Reshaping a minibinder against Immunity protein 26

Let's begin with the surface our binder covers on Immunity protein 26, from Bacillota. On one side, strands present isoleucines among acidic side chains. On the other, a tyrosine, a histidine and two tryptophans form an aromatic patch. A short strand between them offers its backbone for hydrogen bonding.

Here is the target: MTRKTRKRIKLGDVYAIPLSDGKYGFGRIFKDASIAIYKHIGDSIENLPQKEEYQFIVGVYEDVLKSGNWLIVDNRPFADEEEAWPPPACIIDKISGEYSIYHKGEIKESTKDEYEGLEKAAVWDAHHIIDRIMGDDKWHRR

And here is the starting minibinder, 75 residues long: QEFNISEEEAKKIAREVIEYAEKEGISYKRAAYTILFNEYIKKYRIFSPDEEGEKNEKRFFKAVYQVLKIVEEMQ

Predicted complex (target, then binder):
């Protein structure tokens, strides 16, 4: 296993995310500029997640991944291209009050039932992601 | 980083919206959201979950309606 940084964001790369308590979160790169944050928290950078179980999946800014602050510690390719897509995300147009769903580069009208339970369509910086991993829910609620 | 589009950019995008909507068989509103979201999401940090993102999200919706007004005028 080789730690490295990359000029180009690569699908399936697993980043180690240093936490303020000296532990590590981990994030797997999905399509559509998204990162899936594992439920597993490691006591060291080598204590990698053993299961593909995520606590949340959100968009992430490219410069967060290219900063060198989060190191690549593994690569886990997807067996099926469809599995590499993040789940749909929701949008509410606060001017019109209309609900929409973003998925795979498309935005479609939706109902409230389809909207509920989805992540808000958003792109997160490092501190947003770290705060949420550490249990601070302030960036998640609408 | 402040999200805005010029009148000239809005006109260019309006032409793309009409073309995309008619090709895909979707509403102009859906096309405008799709095009603007995909074109600008990385560049302007729109839709960030913080206060700056909320300001840019509001500007994004205003830009959608600006583009749709121009689309209507072109029809």
């Amino acid at each position: 296993m080789t730690r490295k940084t990359r000029k180009r964001i690569k699908l399936g790369d697993v980043y180690a995310i240093p936490l303020s308590d000296g532990k590590y979160g981990f994030g797997r790169i999905f399509k559509d500029a998204s990162i899936a944050i594992y439920k597993h928290i490691g006591d060291s950078i080598e204590n990698l997640p053993q299961k593909e179980e995520y606590q949340f999946i959100v968009g992430v800014y490219e410069d967060v991944l290219k900063s060198g602050n989060w190191l690549i510690v593994d690569n886990r390719p997807f067996a099926d291209e469809e599995e590499a897509w993040p789940p749909p995300a929701c949008i509410i147009d606060k001017i019109s009050g209309e609900y929409s769903i973003y998925h795979k580069g498309e935005i479609k009208e939706s109902t409230k039932d389809e909207y509920e339970g989805l992540e808000k369509a958003a792109v997160w910086d490092a501190h947003h992601i770290i705060d949420r991993i550490m249990g601070d829910d302030k960036w998640h609620r609408r | 980083q402040e999200f805005n589009i010029s009148e000239e950019e809005a006109k260019k995008i309006a032409r793309e919206v009409i073309e995309y909507a008619e090709k895909e068989g979707i509403s102009y509103k859906r096309a405008a959201y799709t095009i603007l979201f995909n074109e600008y999401i990385k560049k302007y940090r729109i839709f960030s979950p913080d206060e700056e993102g909320e300001k840019n999200e509001k500007r994004f919706f205003k830009a959608v309606y600006q583009v749709l007004k121009i689309v209507e005028e072109m029809q």

The binder's second and third helices cover the region around the target's Ile91, Asp93 and Ile107, while the loop joining them reaches the target's Tyr61, Val123 and His128. Every structure and outcome here is computed rather than measured, and real binding may differ. Each trial modifies the best design so far, which we'll call the current lead.

Our first trial is S48T, in the loop. Relative to the starting design, this mutation is predicted to strengthen the association with the target. Serine and threonine both hydrogen bond to the target's Tyr61. Nearby, the binder's phenylalanines pick up contacts with the target's Ile92, Ala121 and Ala122, although a backbone hydrogen bond to target Val123 goes. Perhaps the branched threonine settles the loop differently while keeping the hydroxyl. We carry S48T forward.

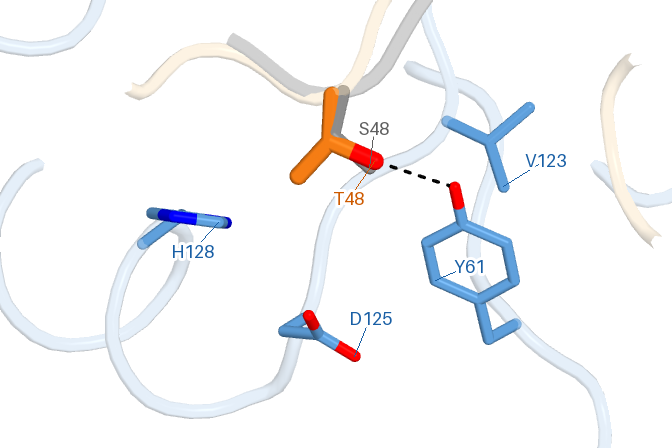
S48T, with the old side chain gray, the new one orange, and target residues Tyr61, Val123, Asp125 and His128 blue. Dashes in these pictures mark polar contacts in a single prediction; the description keeps to bonds found in a majority of the models.

Next come F47V and T48W, side by side in the loop. As a result of this pair, predicted affinity decreases sharply. In the current lead, Phe47 rests against the target's Ile91 and Ala122, and Thr48 bonds to the target's Tyr61. The variant cannot be placed reliably, so we have no new contacts to read. Shrinking one residue while enlarging its neighbour may spoil the loop's fit.

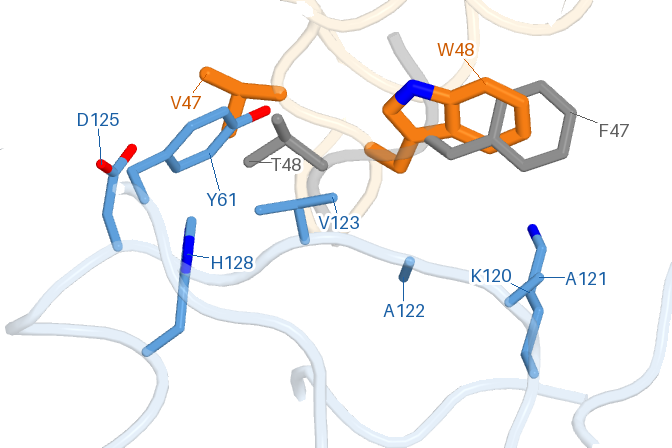
F47V and T48W superimposed on the earlier design's position, near target Tyr61, Ala122, Val123 and His128.

Staying in the loop, we try I46A. Under this variant, interaction with the target is expected to be disfavoured. Isoleucine and alanine both merely graze the target's Tyr61. Binder Phe47 trades its contact with target Ala122 for the backbone bond to Val123, and binder Glu54 gains a salt bridge to target Lys94. These contacts don't explain the loss.

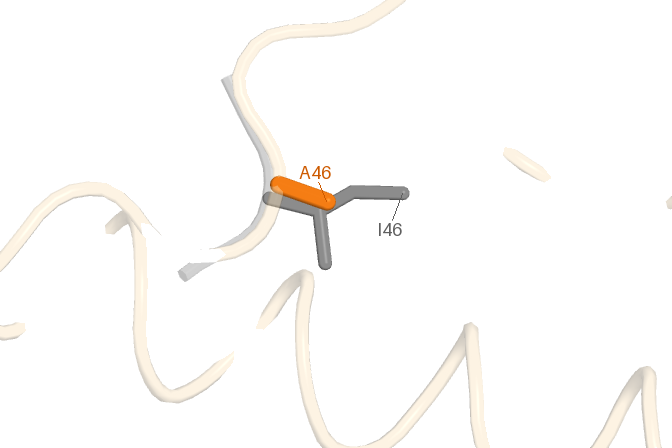
I46A, with no target residue near enough to draw.

What about a larger residue there, I46Y? Relative to the current lead, it weakens the modelled association. Tyrosine also only skims the target's Tyr61, but its neighbours shift. Binder Lys42 gains polar contacts, while binder Ile41 and Thr48 lose their holds on target Val123 and Tyr61, respectively. Since a smaller and a larger residue both do worse, isoleucine may help shape the loop.

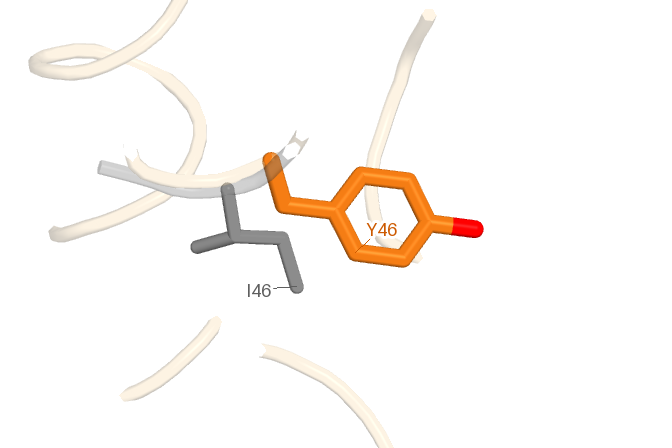
I46Y, with no target residue within drawing range.

Now we move to the second helix for K29A and Y33H. With these mutations, computed affinity decreases. Alanine gives up the salt bridge from binder Lys29 to target Glu98. Histidine keeps the tyrosine's contact with target Ile107 but loses its hydrogen bond and packing with Asp93. Leaving two target acids less well partnered is a plausible cost, though we can't divide it between the mutations.

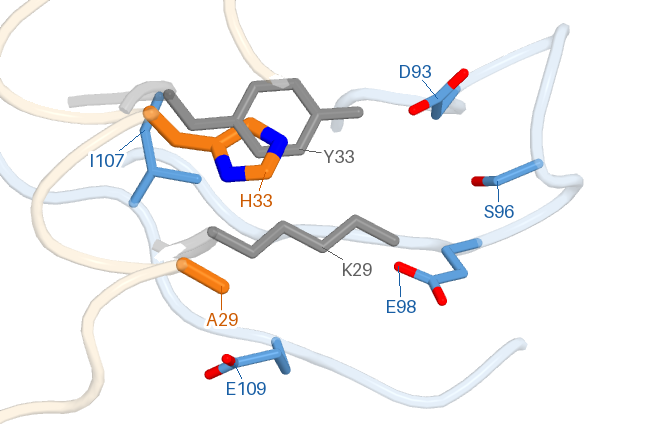
K29A and Y33H beside target Asp93, Glu98, Ile107 and Glu109.

Back in the loop, we combine F47E and T48Y. Under this variant, interaction is predicted to be strongly disfavoured. No trustworthy arrangement of the complex emerges. A charge replaces the ring that lay against the target's nonpolar Ile91 and Ala122, and a bulky ring replaces the threonine by its Tyr61. Either could be responsible.

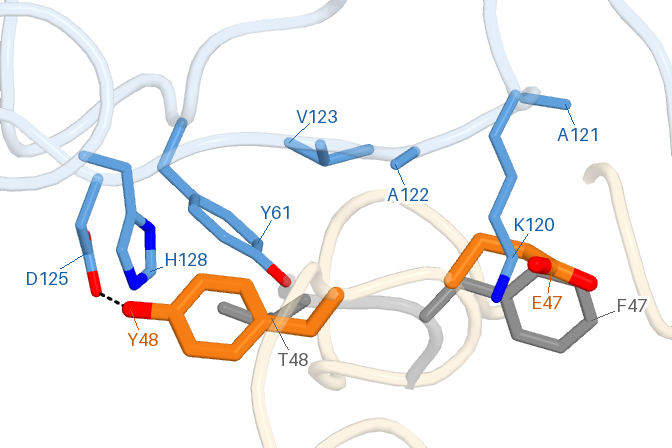
F47E and T48Y with target Tyr61, Lys120, Ala122 and His128.

The next loop trial pairs R45K with P49T. Relative to the current lead, these greatly weaken the predicted association. Binder Arg45 lies along target Tyr61 and pairs with Asp125, while binder Pro49 nestles among the target's Trp124, His128 and Trp139. Where the variant sits is uncertain. Lysine keeps the charge but lacks arginine's flat head, and threonine lacks proline's rigid ring, so both may suit this aromatic surface less well.

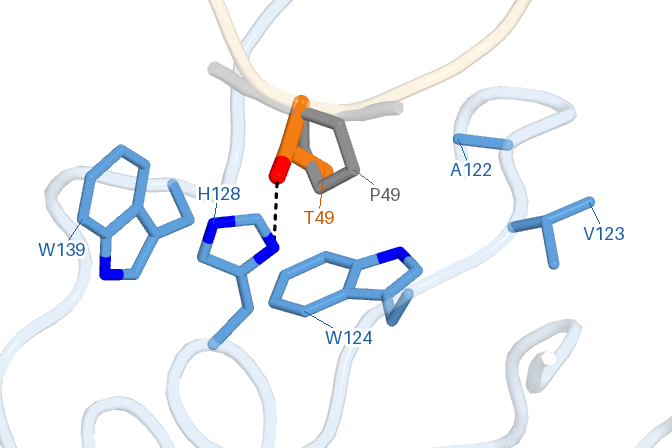
P49T among target Trp124, His128 and Trp139.

Now take N38V in the second helix with F61V in the third. As a result, modelled affinity falls. Valine cannot reproduce the hydrogen bond from binder Asn38 to the backbone of target Gly105. And where binder Phe61 spans the target's Ile91 through Ile95, valine reaches only Ile95. Either loss, or both, could matter.

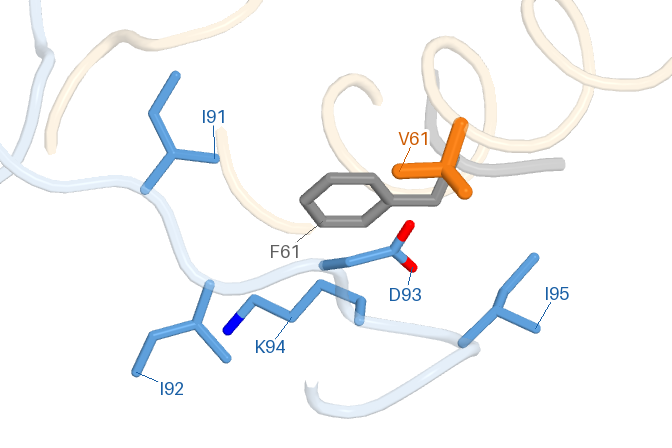
F61V facing the target stretch from Ile91 to Ile95.

We return to the second helix with Y33K alone. Under this variant, interaction is expected to be favoured. Tyrosine offers a hydrogen bond to target Asp93 and contact with Ile107; lysine instead forms salt bridges with the target's Asp93 and Glu98. Binder Arg30 also pairs with target Glu109. A flexible positive side chain seems well suited to these acids, and Y33K joins S48T in the current lead.

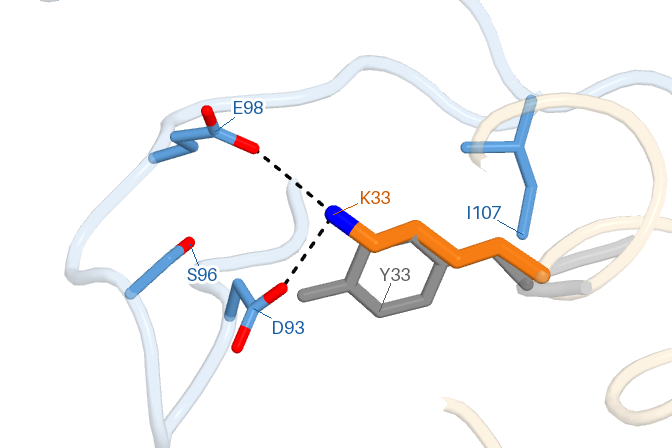
Y33K near target Asp93, Ser96, Glu98 and Ile107.

The following trial combines the reversal, K33Y, with I41V in the loop. Against the current lead, the pair weakens the computed association. The lysine's salt bridges give way to a hydrogen bond with target Asp93 and contact with Ile107, and the shorter valine scarcely reaches target Val123. The previous trial suggests the reversal is enough to cost something, so the valine's share is unclear.

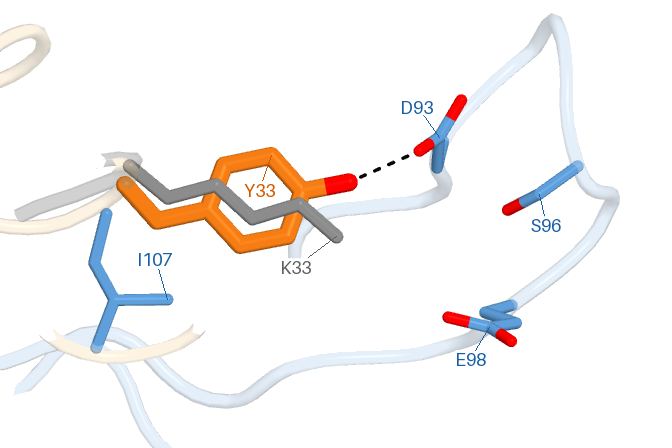
K33Y alongside target Asp93, Glu98 and Ile107.

Next are K42I and D50P, both in the loop. As a result of these mutations, predicted affinity drops steeply. Isoleucine meets the target's Tyr61 and Val123, where lysine made little contact. Proline, however, loses the aspartate's hydrogen bond to target His128 and most of its contact with Trp139, and binder Lys33 parts from target Asp93. Those losses, or proline's restriction of the backbone, may outweigh the new packing.

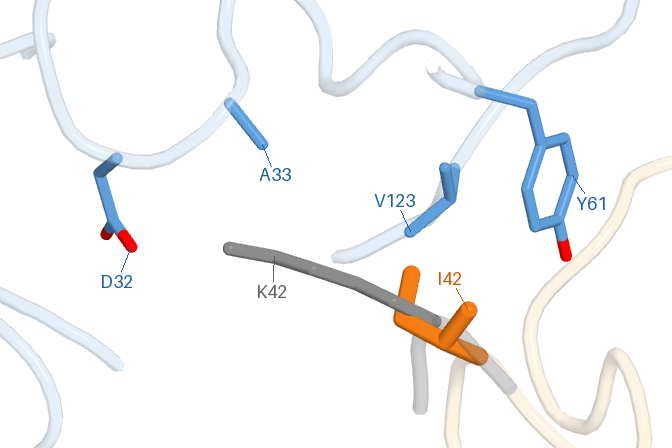
K42I with target Asp32, Ala33, Tyr61 and Val123.

In the third helix we try K58P. Under this variant, modelled interaction is essentially unaffected. Lysine leans on the target's Lys94, whereas proline just brushes its Ile95, and binder Arg45 loses a salt bridge to target Asp63. Proline often disturbs helices, yet no clear penalty appears here. The current lead keeps its lysine.

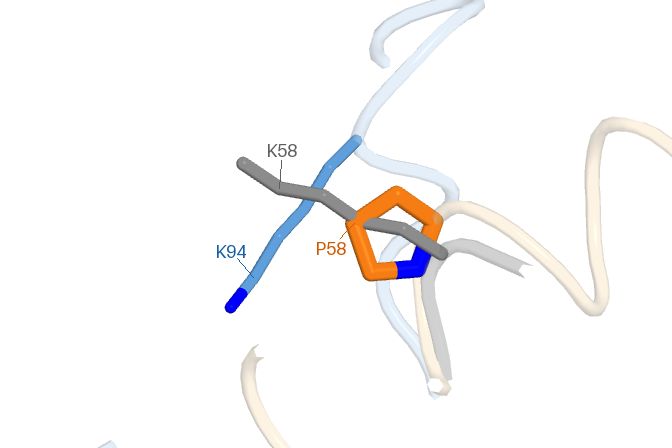
K58P next to target Lys94.

Now consider R30E and K33M, in the second helix. Relative to the current lead, they strengthen the predicted association. Binder Glu30 loses arginine's salt bridge to target Glu109 and sits near that like charge, but it bonds to the same residue's backbone and lies against target Lys108. Binder Met33 exchanges the lysine's salt bridges for nonpolar contact with target Ile107, while binder Lys29 picks up target Asp93. One reading is that Lys29 can serve the acids, freeing position 33 for packing. Both mutations go forward, with their separate contributions unknown.

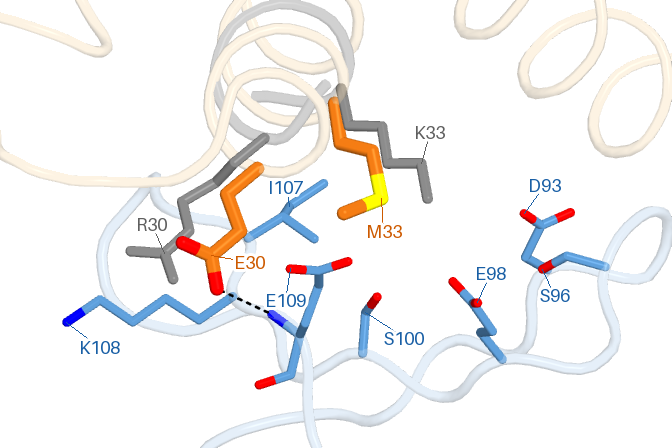
R30E and K33M opposite target Asp93, Glu98, Ile107, Lys108 and Glu109.

We then change two phenylalanines, with F47D in the loop and F61L in the third helix. As a result, computed affinity decreases greatly. Aspartate touches target Ala122, but the backbone bond to Val123 is gone. Leucine keeps the target's Asp93 and Ile95 while losing Ile91. Every variant replacing binder Phe47 has fared much worse, which casts suspicion on that change, although it always comes with another.

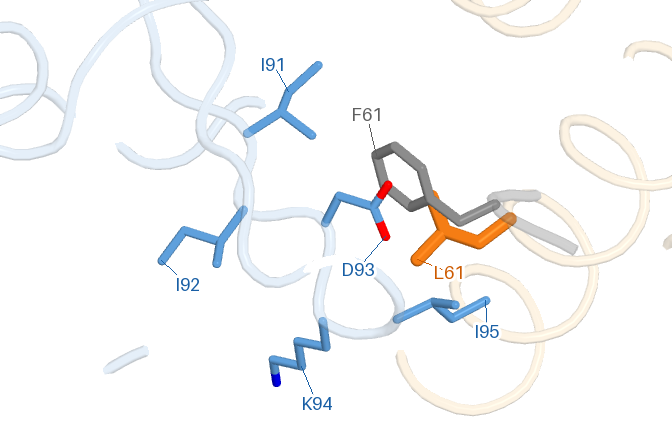
F61L against target Ile91, Asp93 and Ile95.

Another loop trial brings K42Q and Y44G. Under this variant, interaction is predicted to be favoured. Binder Lys42 has no stable partner, whereas glutamine hydrogen bonds to the backbone of the target's Val60 and Glu62 and rests on its Tyr61. At binder position 44, both residues hardly meet the target. Binder Thr48 loses its bond to target Tyr61 and gains contact with His128. The new amide bonds are an appealing explanation, but glycine's flexibility could contribute. We keep both.

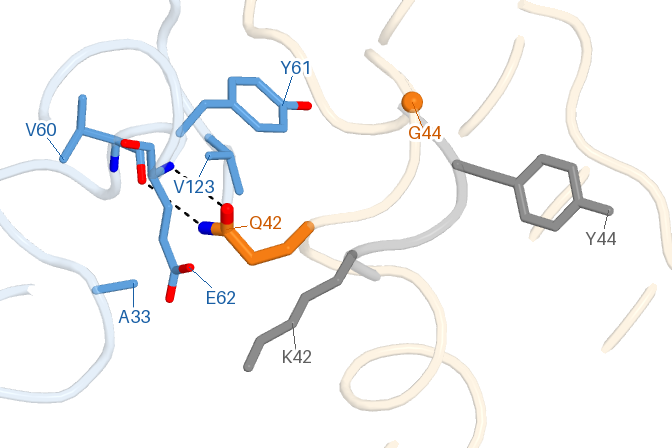
K42Q and Y44G near target Val60, Tyr61 and Glu62.

Next, E30Q in the second helix accompanies T48Q in the loop. Compared with the current lead, this weakens the modelled association. Binder Gln30 removes the like-charge pairing, but gives up the contacts with target Lys108 and Glu109 and bonds to the backbone of Ile107 instead. Binder Met33 loses target Ser100. Binder Gln48 touches the target's Tyr61 and His128 just as threonine does. The visible losses are on the helix, though a cost in loop shape remains possible.

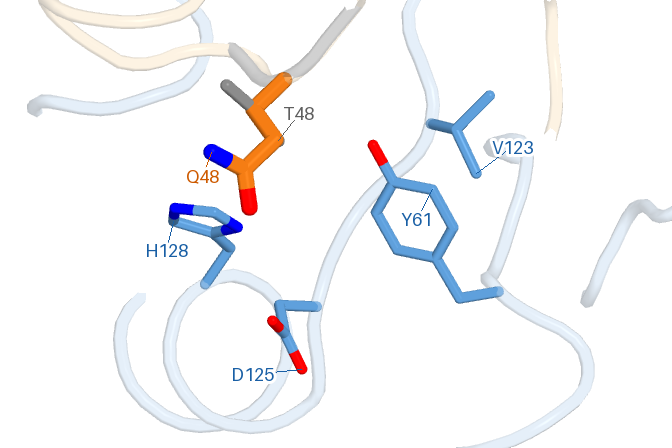
T48Q with target Tyr61, Val123, Asp125 and His128.

Now we try F61I by itself, in the third helix. With this mutation, predicted affinity holds about level. Isoleucine retains the target's Asp93 and Ile95 while losing Ile91 and Ile92, and binder Phe37 gains target Ala121. So the ring seems dispensable here, which cautions us against blaming the earlier valine and leuccine results on position 61 alone. Phe61 stays in the current lead.

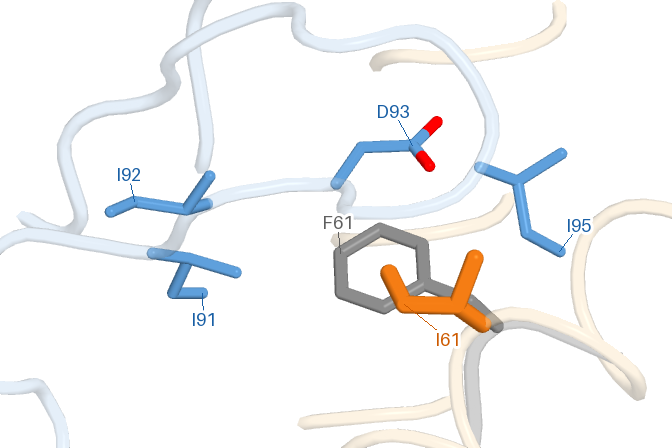
F61I beside target Ile91, Ile92, Asp93 and Ile95.

The best design overall therefore carries R30E, Y33M, K42Q, Y44G and S48T. It is predicted to bind far better than the start, and its interface is modelled with confidence.

Here is its sequence: QEFNISEEEAKKIAREVIEYAEKEGISYKEAAMTILFNEYIQKGRIFTPDEEGEKNEKRFFKAVYQVLKIVEEMQ

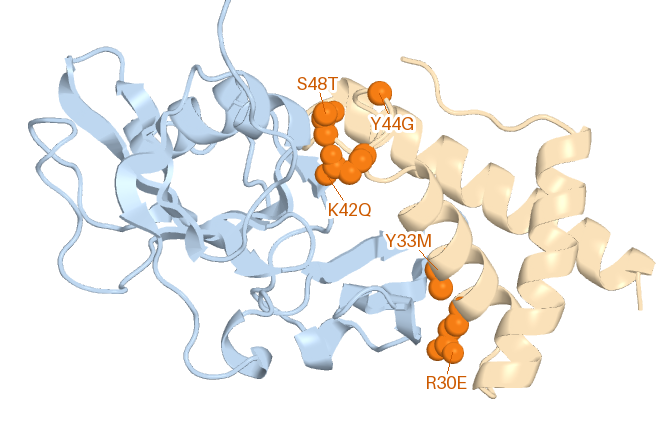
The whole final complex, with the target pale blue, the binder pale orange, and side chains that differ from the start as orange spheres.

So what does this target want? Along the binder's second helix, the predictions favour a positive charge at 29 for the target's Asp93 and Glu98, with methionine at 33 against its Ile107 and glutamate at 30 reaching its backbone. Binder Thr34 and Asn38 add backbone hydrogen bonds and Phe37 adds packing, though none is tested alone. On the third helix, position 61 accepts either phenylalanine or isoleucine as its nonpolar side chain.

In the binder's loop, the predictions favour glutamine at 42 together with glycine at 44, isoleucine at 46 and a compact threonine at 48. They also favour keeping Arg45 for its salt bridges, Phe47 at the backbone pairing with target Val123, and binder Pro49 and Asp50 against the aromatic patch. Avoid leaving the target's acids without a partner, and be especially wary of small or acidic residues at 47, large rings at 48, or replacements at 45, 49 and 50. Those changes all come in paired mutations, but every one of the largest predicted losses involves this loop.